Design review of a nanobody against a Roseobacteraceae acylphosphatase

Target acylphosphatase sequence: MTRPIATEARIRGRVQGVAFRAWTQAQAEKQELRGWVTNNPDGSVSALFVGPKAIVDDMVAQLWGGPGAAVVEDVAAREVDIPAELPEVFMILR

Starting nanobody sequence: EVQLVESGGGVVQPGGSLRLSCVASRIIDELGNVAWYRQTPGNQRDWLATIRDDGRAYYADSVKGRFTVSRDNAKNTVYLQMNSLRPEDTALYYCRDLRLGYWGQGTLVTVSS

The predicted pose of the binder on its target:
Amino acid sequence: MTRPIATEARIRGRVQGVAFRAWTQAQAEKQELRGWVTNNPDGSVSALFVGPKAIVDDMVAQLWGGPGAAVVEDVAAREVDIPAELPEVFMILR
Amino acid sequence: EVQLVESGGGVVQPGGSLRLSCVASRIIDELGNVAWYRQTPGNQRDWLATIRDDGRAYYADSVKGRFTVSRDNAKNTVYLQMNSLRPEDTALYYCRDLRLGYWGQGTLVTVSS
Repeated sequence: MTRPIATEARIRGRVQGVAFRAWTQAQAEKQELRGWVTNNPDGSVSALFVGPKAIVDDMVAQLWGGPGAAVVEDVAAREVDIPAELPEVFMILR
Repeated sequence: EVQLVESGGGVVQPGGSLRLSCVASRIIDELGNVAWYRQTPGNQRDWLATIRDDGRAYYADSVKGRFTVSRDNAKNTVYLQMNSLRPEDTALYYCRDLRLGYWGQGTLVTVSS
């Protein structure tokens, strides 16, 4: 049993208005990850991924692609503490 | 004008290899993070790989293990090495400097017997 990790990512580029959050949710659900994704006021996207380390690392790598309309310029990620109140599923936050 | 030029495309048999180059014009001092995409007629552009200015690379699942991206900063050039090519890899291939947002004109890769 691998210990789960939590990774917070900030994605910059042309990443809003291009279905980035919906794409992220679909990818995370396919990999059975928990967490959330949200648009930031500055035009970037933030996400949290919680699950096995190898799966989380792969998910973060795939953020560089995004959906077809996105142009990802940077992905900054860091490991964080797993939240005490973790959603049951992967959510889009408002 | 600031331009990126892709080259190295051509016709190759299934299982073959090609190396694509992405070269920046003299006006660009250094390429930033560079991504490779491909597109077939009637379809959305597909992301393939990104290489950061520090050399770390990331790959789409569809090409992982077959394609390798690399860079030579002295030549202001990024490469895409494509191995084990399949007919499904037939496409117009583009590079993009992610800091400046410039696209190249594309280089055509055709994989057919």

The site on the target comprises helical residues D58, A61, W64 and G65, a loop from G68 to A70, and a strand from V71 to D74. Numbering is sequential along each chain, not by an antibody scheme. All structures are computer models, and the binding effects are predicted from them, not measured.

At the start, binder residues W47, T50, R52 and Y58 gather around target W64, while binder N33, R96 and L98 meet the strand. Binder R45 hydrogen-bonds to the loop backbone. Target D58 forms a salt bridge with binder K64 and lies near the like charge of binder D61. All mutations are in the binder.

Variant 1. R96Y replaces a CDR3 arginine that rests against target V71. The mutation makes predicted binding weaker. The model cannot place this variant reliably, so no contacts explain the loss, and the starting design is kept.

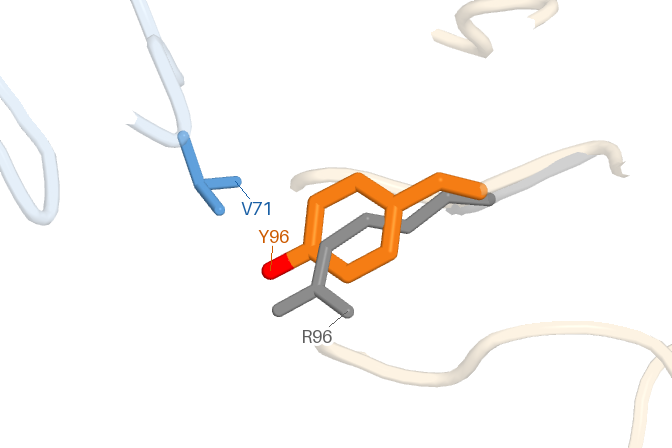
R96Y overlaid on the earlier pose near target V71, with the old side chain gray, the new one orange and the target's residues blue. These views use one predicted model apiece and draw its polar contacts as dashes; the text goes by what most predictions agree on, which may be fewer bonds.

Variant 2. N33T and T50E change a CDR1 asparagine that hydrogen-bonds to the backbone of target E73 and a CDR2 threonine that touches target W64. Together they greatly weaken predicted binding. No dependable pose emerges. Threonine may not reach the backbone, or glutamate may be costly to bury beside tryptophan, but the effects cannot be separated.

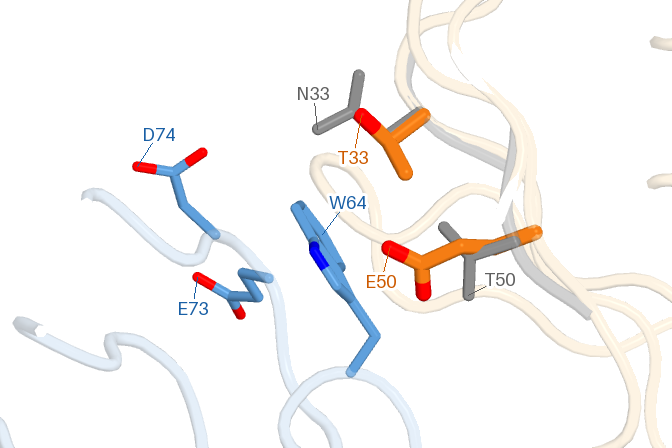
N33T and T50E overlaid on the earlier pose, with target W64, E73 and D74.

Variant 3. N33G removes the side chain that bonds to the backbone of target E73. The predicted outcome is a less stable complex. Its geometry is uncertain, but glycine has no side-chain amide to offer the strand, which plausibly accounts for the loss.

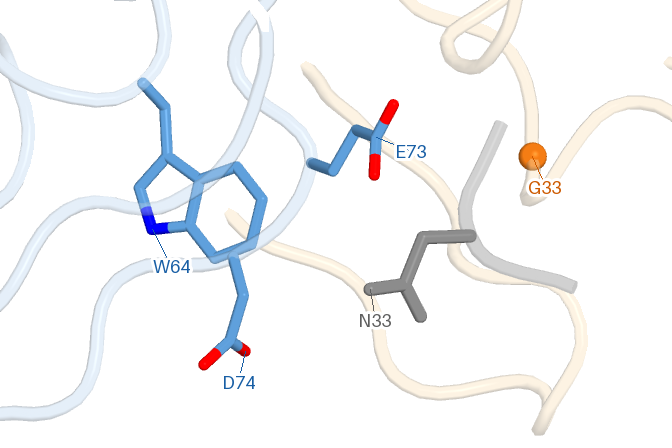
N33G with target W64, E73 and D74.

Variant 4. Y59N changes a CDR2 tyrosine whose backbone hydrogen-bonds to target Q62. According to the structural model, binding is essentially unaffected. The bond persists, probably because it does not need the ring. Binder D61 gains contact and a backbone hydrogen bond with target Q62, and binder L98 now touches target W64, without net benefit. The mutation is not kept.

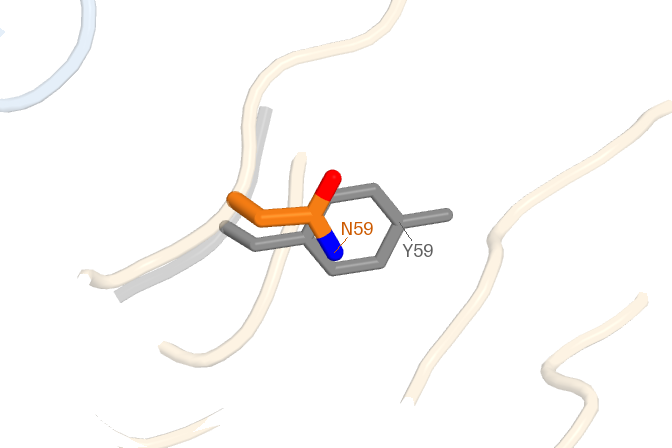
Y59N, with no target residue close enough to be drawn.

Variant 5. R52F puts an aromatic ring in place of a CDR2 arginine lying against target W64. Predicted affinity is far lower than for the best design so far. The pose is unresolved. The site may suit arginine's flexible reach, or the attraction between its positive charge and the tryptophan ring.

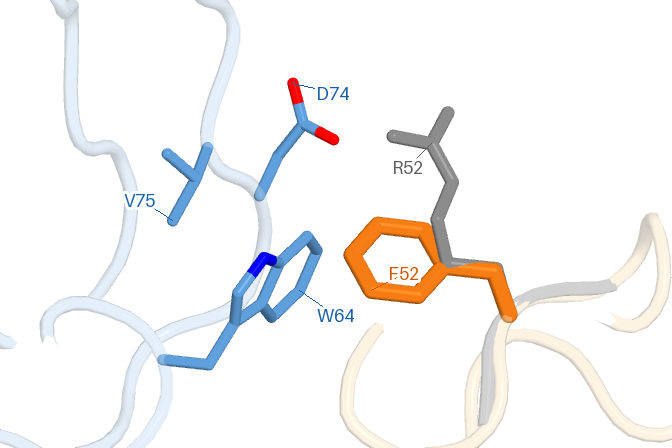
R52F overlaid on the earlier pose, with target W64, D74 and V75.

Variant 6. Y58W enlarges a CDR2 tyrosine that sits against target A61 and W64. This makes predicted binding much weaker. The model settles on no clear arrangement, and one possibility is that the larger ring fits poorly against the helix.

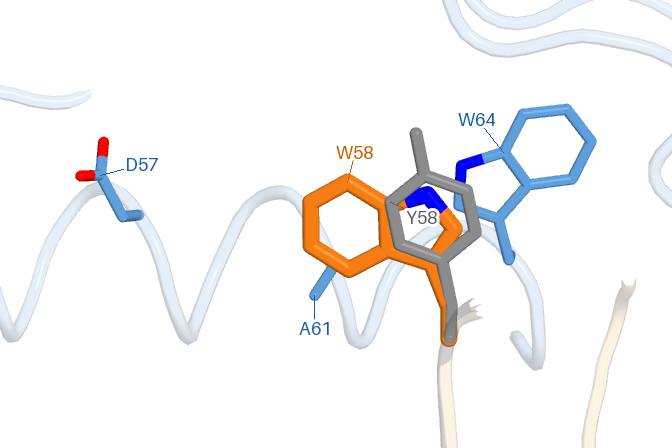
Y58W overlaid on the earlier pose, with target D57, A61 and W64.

Variant 7. Y58L trades the same ring on target A61 and W64 for a branched aliphatic side chain. It sharply weakens predicted binding. New contacts cannot be assigned, but hydrophobicity alone seems insufficient here.

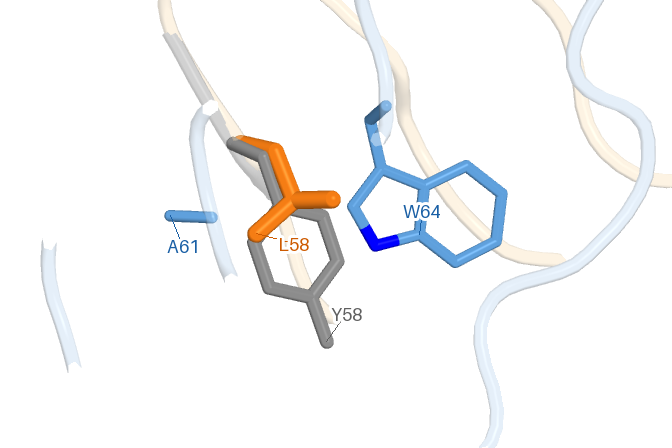
Y58L overlaid on the earlier pose, with target A61 and W64.

Variant 8. Y58V and L98S shrink both the tyrosine on target A61 and W64 and a CDR3 leucine touching target E73. The computed outcome is a strongly destabilized complex, with no trustworthy pose. Loss of the tyrosine would fit the earlier results, though neither mutation is tested alone.

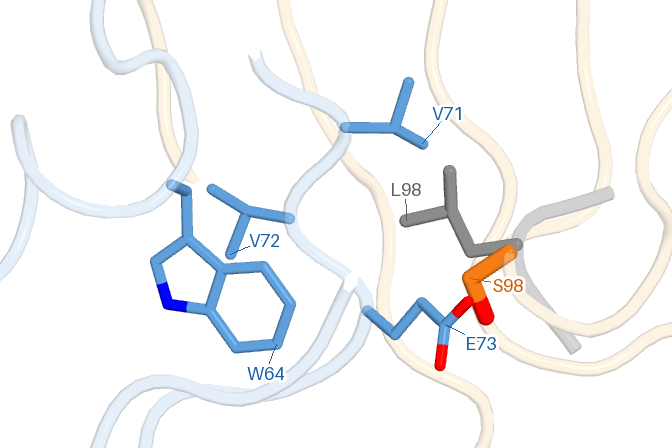
L98S overlaid on the earlier pose, with target W64, V71, V72 and E73.

Variant 9. R52S shortens the arginine against target W64 to a small polar residue. According to the model, it decreases binding. The binder's placement is uncertain, but since phenylalanine also loses ground, arginine's length or charge probably matters.

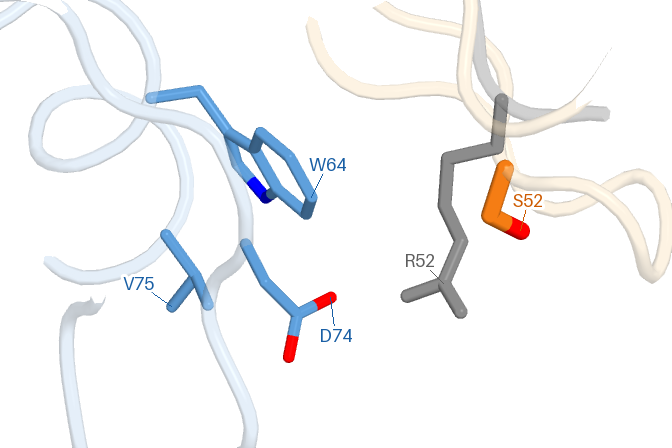
R52S with target W64, D74 and V75.

Variant 10. L98A trims the leucine touching target E73 to a methyl group. Predicted affinity is far higher, and this becomes the best design so far. Binder A98 still touches target E73, so the contacts do not explain the gain. A smaller side chain may let CDR3 settle more comfortably against the strand.

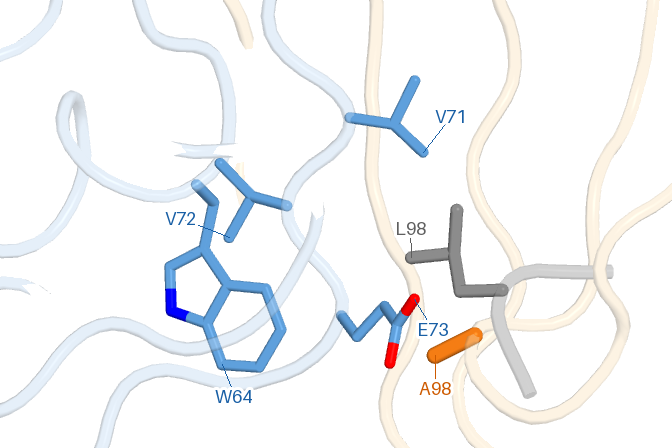
L98A with target W64, V71, V72 and E73.

Variant 11. Y58W, now on the design carrying L98A, again replaces the tyrosine against target A61 and W64. It makes predicted binding weaker. The tryptophan reaches both residues, but binder R52 loses contact with target W64, suggesting that the extra bulk disturbs neighboring packing.

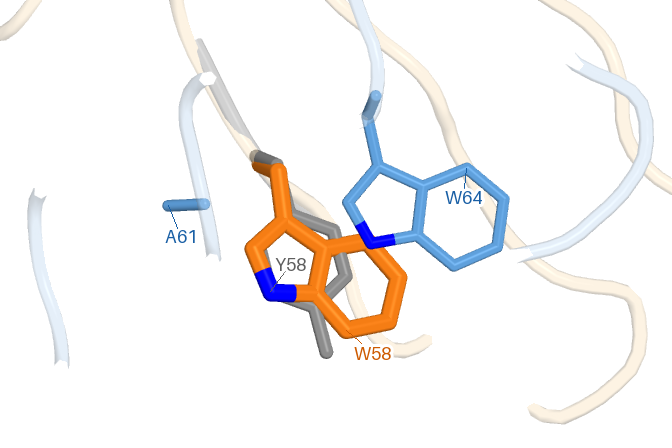
Y58W with target A61 and W64.

Variant 12. T50E and Y59K put charges at the threonine touching target W64 and the tyrosine whose backbone bonds to target Q62. The pair greatly weakens predicted binding and leaves the pose undetermined. Both variants containing T50E fare badly, which casts suspicion on an acid beside target W64 without isolating it.

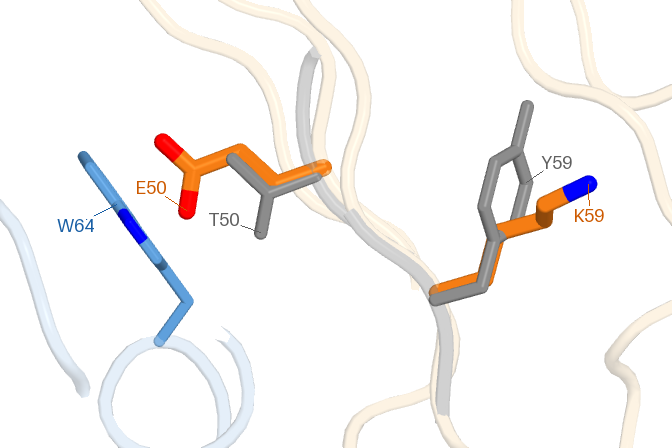
T50E and Y59K overlaid on the earlier pose, with target W64.

Variant 13. R52L and A98R replace the arginine on target W64 and the alanine on target E73. The predicted outcome is a much less stable complex. Arginine could in principle pair with target E73, but there is no reliable structure to show this. Losing binder R52, restoring bulk at position 98, or both may be responsible.

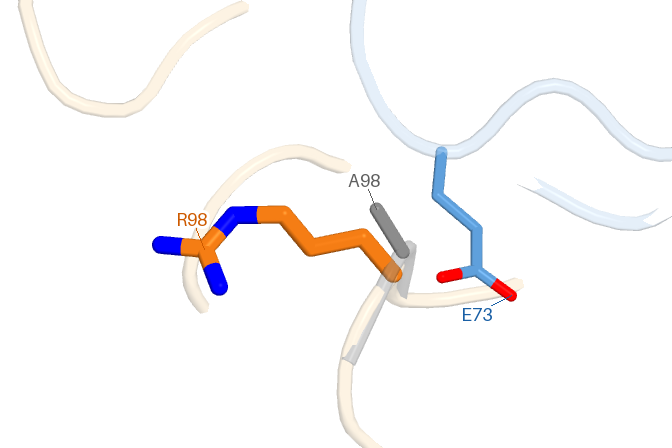
A98R overlaid on the earlier pose, with target E73.

Variant 14. Y58M substitutes a flexible, nonpolar chain for the tyrosine on target A61 and W64. According to the model, it greatly decreases binding. No well-defined complex results, and methionine probably cannot reproduce the ring's flat, rigid surface.

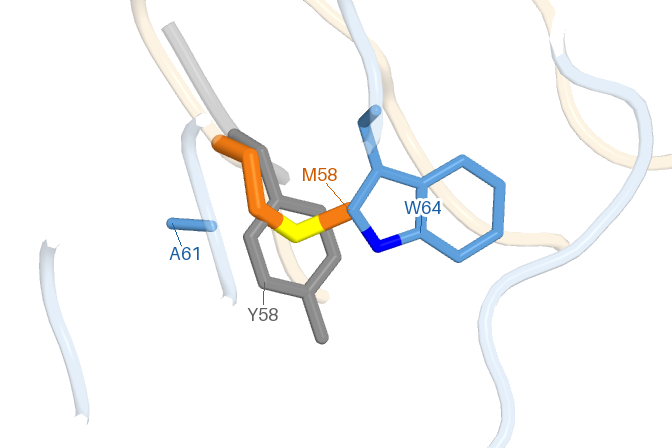
Y58M with target A61 and W64.

Variant 15. Y59F and R96Y change the tyrosine whose backbone bonds to target Q62 and the arginine against target V71. Predicted affinity is higher than for the best design so far, and both mutations are carried forward with L98A. Binder F59 has no persistent target contact. Binder Y96 lies against target V71 and E73 and hydrogen-bonds to the latter, while binder W103 gains contact with target V71. These strand contacts may explain the gain, but R96Y alone was unfavorable in the starting design, so any benefit from it seems to depend on L98A, Y59F or both.

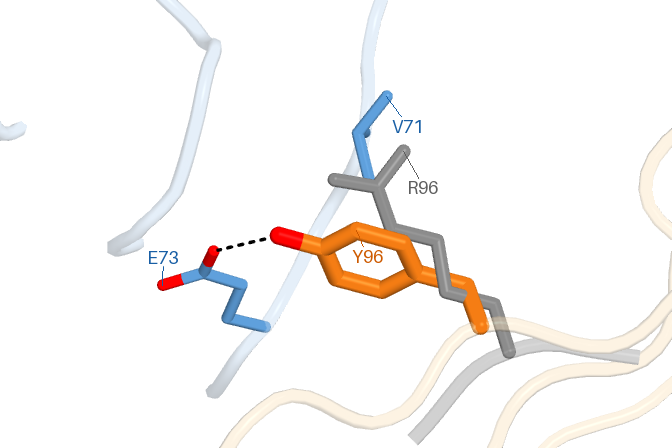
R96Y with target V71 and E73.

Variant 16. Y58E puts a carboxylate in place of the ring on target A61 and W64. It makes predicted binding much weaker and is not kept. The model finds no convincing placement, plausibly because aromatic packing is lost and a charge faces a nonpolar patch.

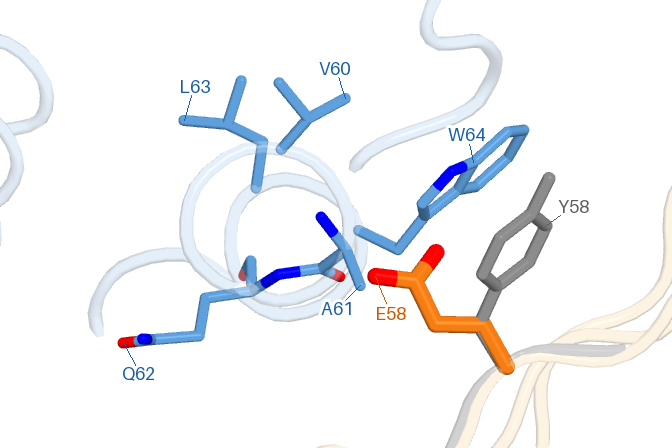
Y58E overlaid on the earlier pose, with target V60, A61, Q62, L63 and W64.

The best design overall carries Y59F, R96Y and L98A: EVQLVESGGGVVQPGGSLRLSCVASRIIDELGNVAWYRQTPGNQRDWLATIRDDGRAYFADSVKGRFTVSRDNAKNTVYLQMNSLRPEDTALYYCYDARLGYWGQGTLVTVSS

Its predicted binding is far stronger than that of the starting design, and its interface is modelled with moderate confidence.

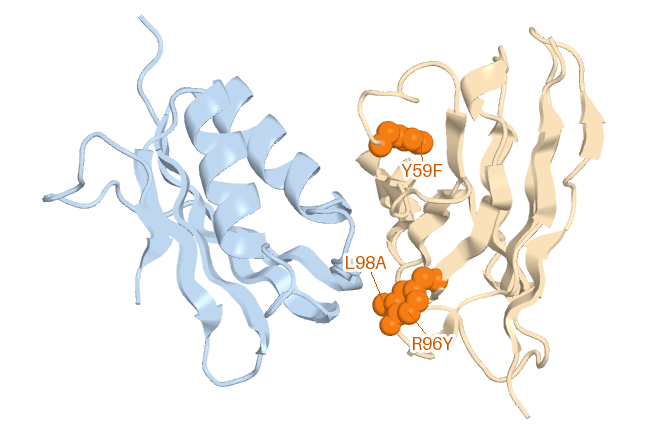
The final complex, with the target pale blue, the binder pale orange and the side chains changed by Y59F, R96Y and L98A as orange spheres.

On the target's helix, the predictions favor surrounding W64 with binder W47, T50, R52 and Y58. Tyrosine at 58 has the firmest support, since larger, aliphatic and acidic replacements all fare worse. Arginine at 52 is preferred to phenylalanine or serine. Binder position 59 seems more tolerant, and W47 is untested.

Along the strand, they favor asparagine at binder position 33, which in the final model hydrogen-bonds to target D74 and the E73 backbone. They also favor alanine at binder position 98 and, alongside A98 and F59, a tyrosine at 96 that reaches target V71 and E73. Binder R45, also untested, bonds to the backbone of target A69 and A70. The predictions argue against giving up binder N33, R52 or Y58, against bulk at 98 and, less certainly, against an acid at 50.